# Shaping a nanobody against a bacterial hemerythrin

The target is a hemerythrin family protein from a Rhodospirillales bacterium, possibly a single domain of it.

Target sequence: MALIIWDQAYSVGIKALDADHIVIASLINHVDDAKQAATDEATVGSILSALIAYAGTHFRREERMMIDAGYADVERHREEHRLLEEQLVELHEAYARTPDPNLSQEIMELLRFWLVEHILKVDRRYVPSLRAAGLR

Starting nanobody: EVQLVESGGGLVQPGGSLRLSCAASGYTFSLSNMGWYRQAPGKGREFVAAIVFYGSTDYADSVKGRFTISRDNSKNTVYLQMNSLRAEDTAVYYCAASLGWRYRFSYWGQGTQVTVSS

The two are predicted to dock like this:
């Protein structure tokens, strides 16, 4: 059973960003599946590494769109991306050193926070600016 | 400028309850890690409880089961619900915030006094 089932409520109405968010949700579900299936720690770590890399690419794309559209709070939004990335990287590195079910659970809590709280609440703030700049 | 303002302290009888609040301003509260520390007279500052921005919590063994940390991002406020208070809980309670890794607290409030006495 998927941890995150994509719902129209998650959509920001910008095709490229929605596509990114769908891929990230799928990767999060794969991490959760691997964790619950007691897959070896190296497999969980590899999926996490791919997720971190994709999230970074997504954050840079999102930030570029916000900058190009003149979104007034772009610097505050970039700071949130930086903090989320730092926490995920540090938890992932701690897990790689000492695989621990408590750390993998904490990683899943952070990933769920990101999709639910950041996408549902913070990412929506840029939508009027991006649409005014013609992005769909 | 980061500001943390504690409230809710006071005098309470053993076995009683208090709820501390810490109102935060001047930074992005929703991504901060928040904590409570306490300092009794003549003692060092001691960890009480913490909550990371994505919800995970930690407690000192001496308060586990009696104290609950929580946060309300819409009010930029962190709380400490203290139940079953004991004389040894008497201290000044400090709110702390970190915008970095977990409990690397860089910002501190002025403190609120909690006194547990008959």
């Amino acid at each position: 059973m998927a941890l995150i089932i994509w719902d129209q409520a998650y959509s920001v109405g910008i095709k490229a960003l929605d596509a990114d968010h769908i891929v990230i949700a799928s990767l999060i579900n794969h991490v959760d599946d691997a964790k619950q299936a007691a897959t070896d720690e190296a497999t969980v770590g590899s999926i996490l590494s791919a997720l971190i890399a994709y999230a970074g690419t997504h954050f840079r794309r999102e930030e570029r769109m916000m900058i190009d559209a003149g979104y007034a709070d772009v610097e505050r939004h970039r700071e949130e991306h930086r903090l989320l990335e730092e926490q995920l990287v540090e938890l992932h590195e701690a897990y790689a050193r000492t695989p621990d079910p408590n750390l993998s659970q904490e990683i899943m809590e952070l990933l769920r926070f990101w999709l639910v709280e950041h996408i549902l609440k913070v990412d929506r703030r840029y939508v009027p600016s991006l649409r005014a700049a013609g992005l769909r | 400028e980061v500001q943390l303002v504690e409230s809710g302290g006071g005098l309470v009888q053993p076995g009683g309850s208090l709820r501390l609040s810490c109102a935060a301003s001047g930074y992005t509260f929703s991504l901060s890690n928040m904590g409570w520390y306490r300092q009794a007279p003549g003692k060092g500052r001691e960890f009480v409880a913490a909550i990371v921005f994505y919800g995970s919590t930690d407690y000192a063994d001496s308060v586990k089961g009696r104290f609950t940390i929580s946060r309300d991002n819409s009010k930029n406020t962190v709380y400490l619900q203290m139940n079953s208070l004991r004389a040894e809980d008497t201290a000044v309670y400090y709110c702390a915030a970190s915008l970095g890794w977990r409990y690397r607290f860089s910002y501190w409030g002025q403190g609120t006094q909690v006194t547990v006495s008959s």

Every structure and binding effect here is a model's prediction, plausible but unmeasured. Numbering runs sequentially along each chain, without an antibody scheme.

The nanobody starts out lying across target helices. Its L31 (CDR1) rests on target E80, L83 and F113, while F53 and Y54 (CDR2) share target L110 and F113. In CDR3, W101 covers target Q87, E90 and L91, and R102 forms a salt bridge with target E106.

Each variant is compared with the template, the best design so far. Mutated positions belong to the binder, and the residues they contact belong to the target.

## The three loops on the helices

Problem: What follows from Y to W at position 54, G to H at 100 and W to V at 101? Y54 hydrogen-bonds to E106, G100 grazes Q87, and W101 lies over Q87, E90 and L91.

Solution: Predicted binding is about unchanged, so the template stays. W54 reaches Q87 and L91, and H100 hydrogen-bonds to E86, but V101 keeps only E90. Gains and losses may cancel.

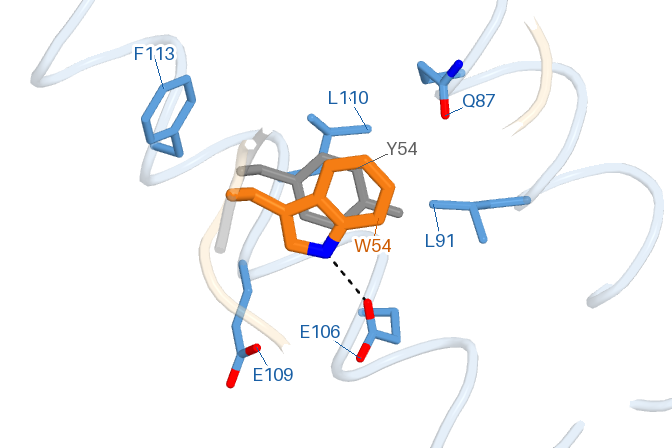
Y to W at position 54 near target L91, E106 and F113, with the old side chain gray, the new orange and the target blue. Only one of the repeated predictions is pictured each time, with dashes for its possible hydrogen bonds; some don't hold up in repeat predictions, and the text doesn't count them.

Problem: What about T to I at position 28, L to V at 31 and G to S at 100? T28 brushes R76 and E80, L31 meets E80, L83 and F113, and G100 grazes Q87.

Solution: This variant is predicted to bind better and becomes the template. I28 lies against R76, E79, E80 and L83, while binder N33 and the V31 backbone hydrogen-bond to Q87. CDR1 probably seats more closely, though no mutation is isolated.

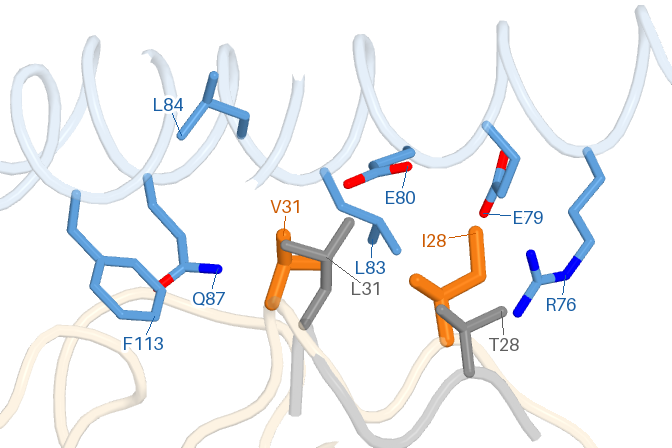
L to V at position 31 and T to I at 28, beside target R76, E80 and L83.

Problem: How do I to T at position 28, F to P at 53 and W to R at 101 fare? I28 contacts R76 through L83, F53 covers L84, Q87, L110 and F113, and W101 touches L91.

Solution: The calculation strongly disfavors them and finds no reliable pose. Stripping three hydrophobic contacts at once is a plausible cause.

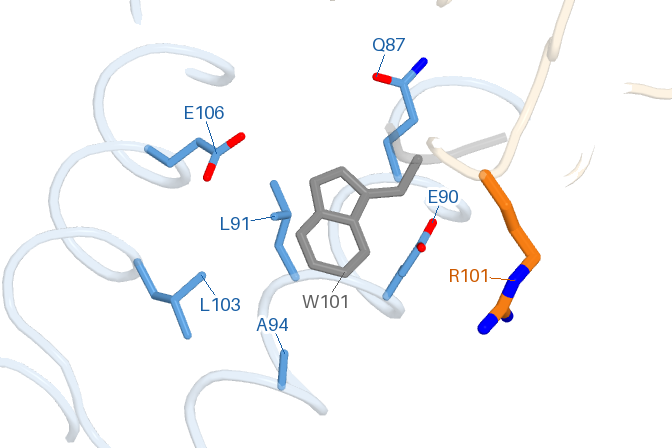
W to R at position 101, near target E90, L91 and E106.

Problem: What comes of Y to W at position 54, L to Q at 99 and W to V at 101? Y54 and W101 both hydrogen-bond to E106, and L99 touches L83.

Solution: The calculation favors this variant, the new template. W54 adds L91, binder S56 bonds to E106, Q99 keeps L83, and V101 holds Q87 and L91. The W54 and V101 pair brought no net gain earlier, so its neighbors seem to matter.

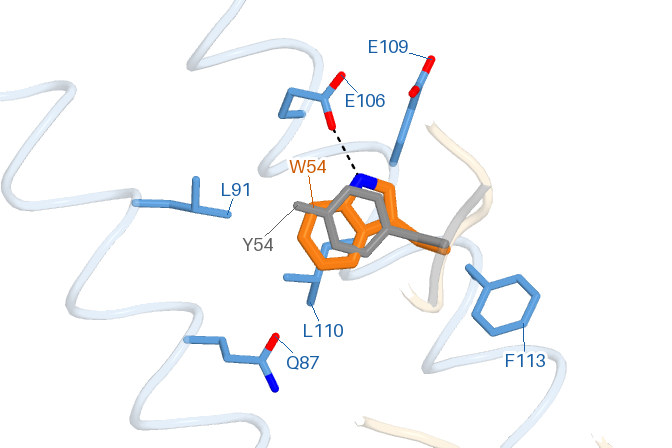
Y to W at position 54, among target L91, E106, L110 and F113.

## Around target L110 and F113

Problem: What happens with F to V at position 53, W to D at 54 and Q to Y at 99? Both rings rest on L110 and F113, and Q99 on L83.

Solution: Predicted binding is far worse, with no dependable placement. Hydrophobic cover shrinks, and target E106 and E109 may repel D54.

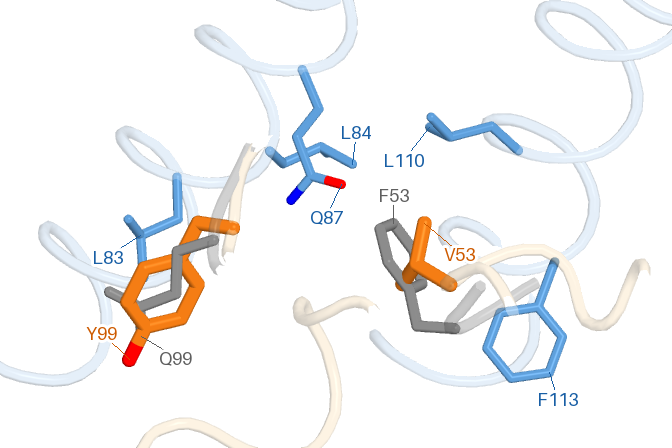
Q to Y at position 99 and F to V at 53, overlaid on the template's pose near target L83 and F113.

Problem: And W to F at position 54, V to E at 101 and R to T at 102? W54 bonds to E106, V101 adjoins E90 and L91, and R102 has no lasting contact.

Solution: This variant is heavily disfavored, and its pose is uncertain. Phenylalanine cannot donate that hydrogen bond, and E101 could repel target E90.

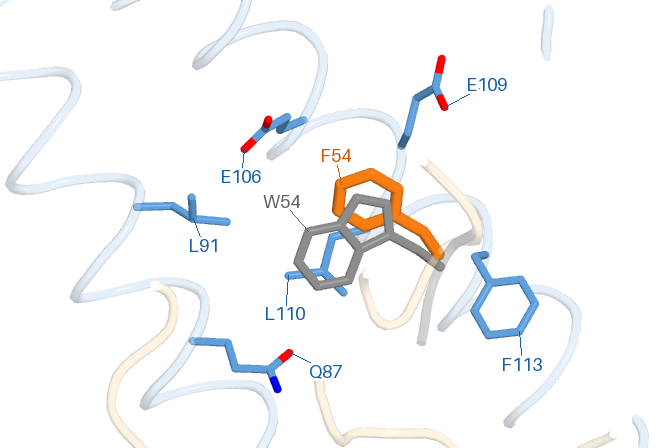
W to F at position 54, near target E106 and F113.

## CDR1 and CDR2 along target E80 to F113

Problem: What do S to R at position 30, V to I at 31 and W to L at 54 do? S30 hydrogen-bonds to E80, V31 touches E80 and L83, and W54 spans L91 to F113.

Solution: The variant is predicted to bind far worse, without a credible pose. Leucine lacks tryptophan's breadth and hydrogen-bond donor, and larger residues may crowd CDR1.

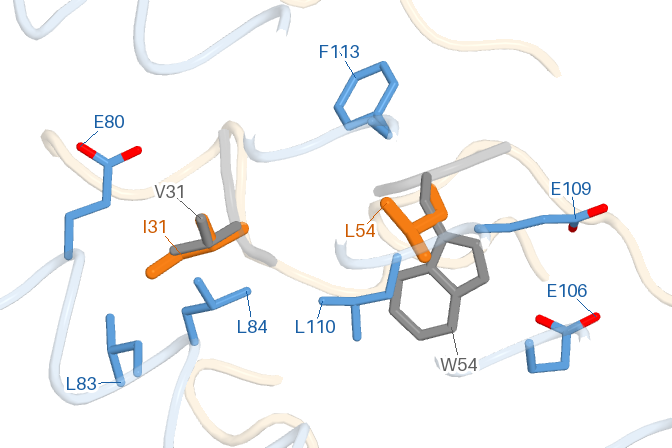
W to L at position 54 and V to I at 31, overlaid on the template's pose by target L83 and F113.

Problem: How about I to R at position 28, V to N at 31 and W to Y at 54? I28 and V31 share L83, and W54 reaches L91.

Solution: The calculation strongly disfavors the set and cannot place it confidently. Polar side chains may suit L83 poorly, and R28 would sit near the like charge of target R76.

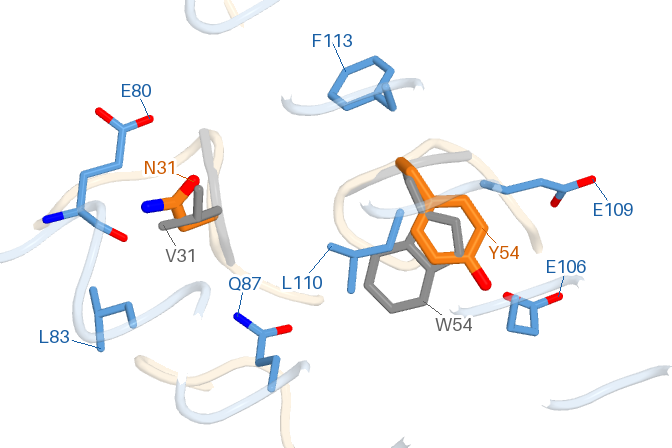
W to Y at position 54 and V to N at 31, overlaid on the template's pose near target L83 and E106.

Problem: What if I to T at position 28, V to L at 31 and W to Y at 54 restore the starting residues? The template's residues there cover R76 through L83, plus L91.

Solution: Binding is predicted to be worse. T28 only skims E80, Y54 misses L91, and binder S30 and S56 lose their hydrogen bonds. Both loops appear to fit more loosely.

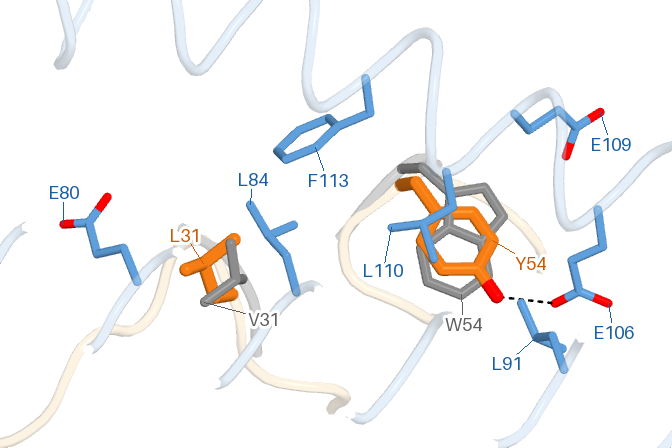
W to Y at position 54 and V to L at 31, with target E80, L84 and L91.

Problem: What results from S to L at position 30, F to I at 53 and Y to F at 103? S30 bonds to E80, F53 stretches from L84 to F113, and Y103 has no steady partner.

Solution: The variant is strongly disfavored by the calculation. I53 misses L84 and Q87, L30 grazes F113 and V122, and binder I28 leaves R76, E79 and E80, suggesting a displaced CDR1.

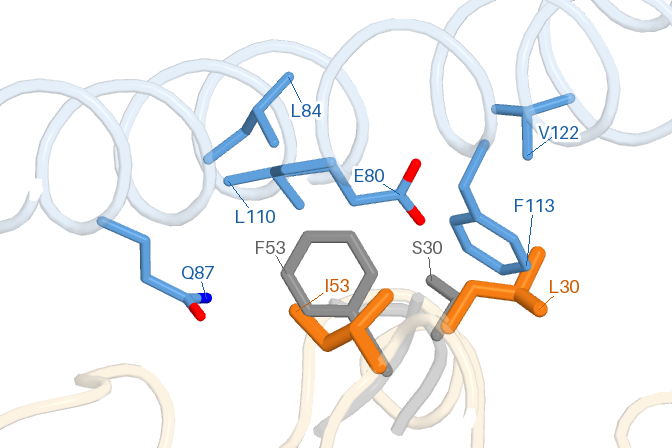
F to I at position 53 and S to L at 30, with target E80, L84 and F113.

Problem: What of F to L at position 53, S to T at 100 and Y to R at 103? F53 covers L84, Q87, L110 and F113, S100 brushes Q87 and E90, and Y103 stays clear.

Solution: This one is predicted to bind worse. L53 also misses L84 and Q87, and binder W54 loses L91 and its E106 bond. An aliphatic side chain seems unable to replace the ring.

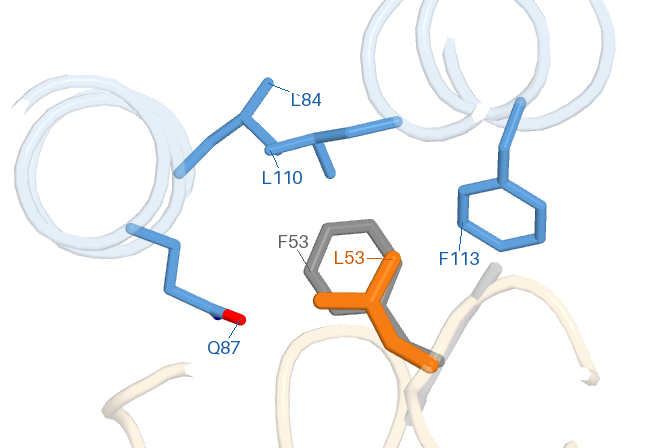
F to L at position 53, amid target L84, Q87, L110 and F113.

## The rim and center of the site

Problem: What is the effect of M to E at position 34 and R to S at 102, where neither old residue steadily touches the target?

Solution: The pair is favored by the calculation and joins the template. E34 makes no steady contact, S102 only brushes E90, and binder S30 loses its E80 bond. These contacts do not explain the gain.

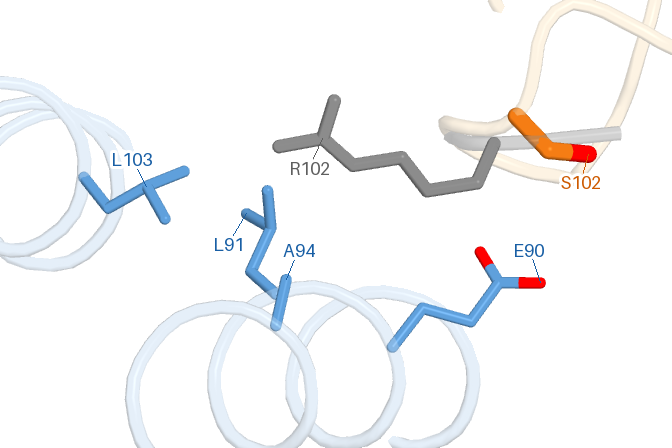
R to S at position 102, near target E90 and L91.

Problem: How do F to Y at position 53, W to F at 54 and S to D at 56 perform? The rings share L110 and F113, while W54 and S56 bond to E106.

Solution: Predicted binding falls sharply, and no trustworthy pose emerges. Both side-chain donors to E106 vanish, and D56 probably repels it.

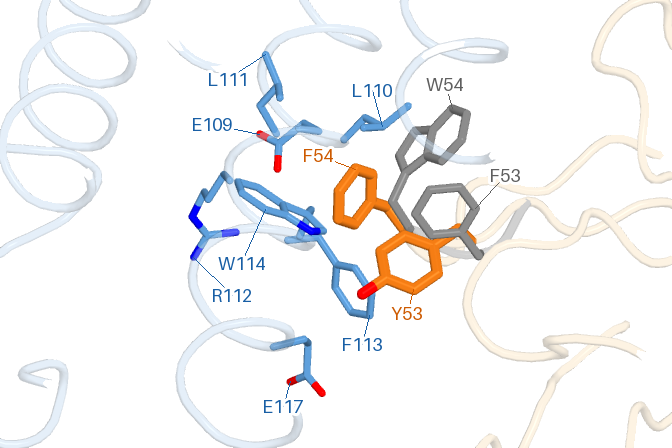
W to F at position 54 and F to Y at 53, overlaid on the template's pose near target L110 and F113.

Problem: What follows V to I at position 31 and N to S at 33, where both old residues hydrogen-bond to Q87?

Solution: The variant is predicted to bind far worse. I31 keeps valine's contacts, but S33 loses Q87, and binder F53 leaves L84 and Q87. Serine may be too short, although the mutations are not tested separately.

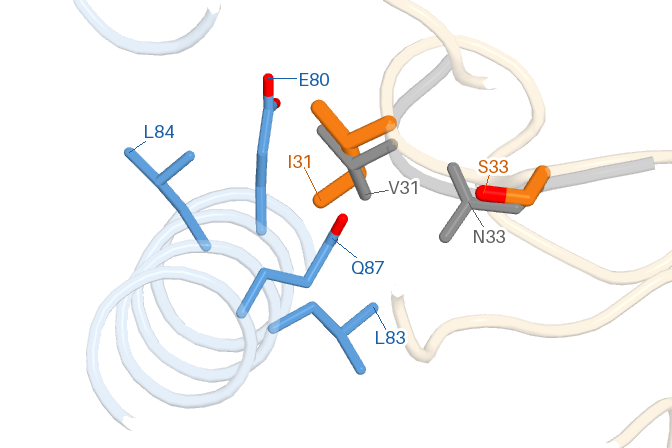
V to I at position 31 and N to S at 33, beside target L83 and Q87.

Problem: What about W to Y at position 54, V to R at 101 and S to R at 102? W54 and V101 share L91, and S102 grazes E90.

Solution: The calculation disfavors this variant. R101 and R102 form salt bridges with E106 and E90, but Y54 misses L91 and binder S56 loses E106. The bridges may not repay the cost of shedding water from charged groups.

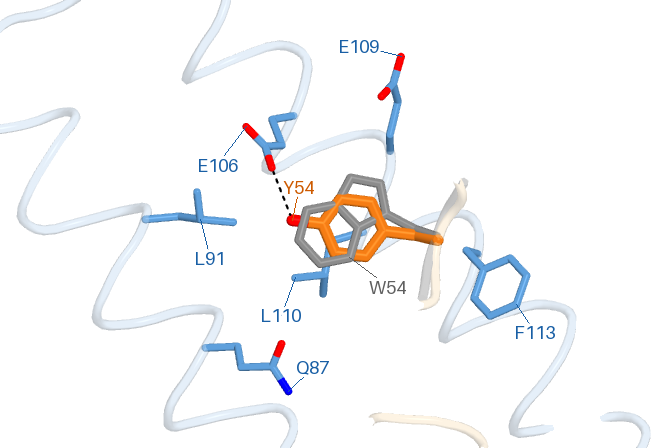
W to Y at position 54, near target L91, E106 and F113.

## What the target wants

The best design is the template carrying E34 and S102. It is predicted to bind far better than the start, with moderate confidence in its interface.

Final nanobody: EVQLVESGGGLVQPGGSLRLSCAASGYIFSVSNEGWYRQAPGKGREFVAAIVFWGSTDYADSVKGRFTISRDNSKNTVYLQMNSLRAEDTAVYYCAASQSVSYRFSYWGQGTQVTVSS

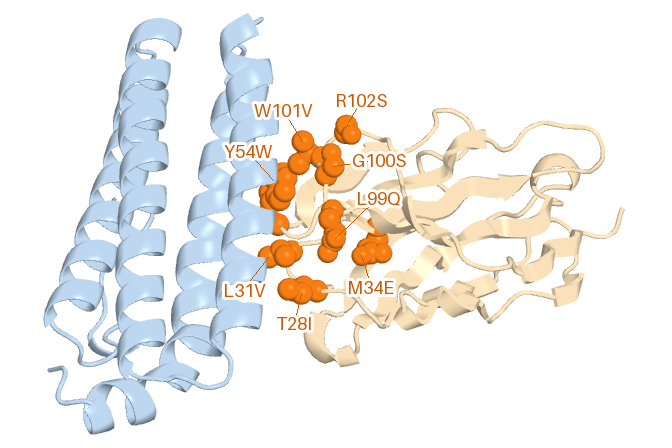
The final complex, target pale blue and binder pale orange, with side chains changed from the start as orange spheres.

The predictions favor aromatic cover over target L110 and F113, from binder F53, which also reaches L84, and W54, which reaches L91. They favor compact hydrophobic residues elsewhere: I28 and V31 on target L83, and V101 on L91. Neutral hydrogen-bond donors complete the fit, with binder N33 meeting target Q87, W54 and S56 meeting E106, and S100 meeting E90.

The calculation disfavors variants that replace F53 or W54, shorten N33, or put acidic residues beside target E90 and E106. Arginines facing those glutamates bring no predicted gain either. Because mutations come in groups, each single-position preference remains an inference.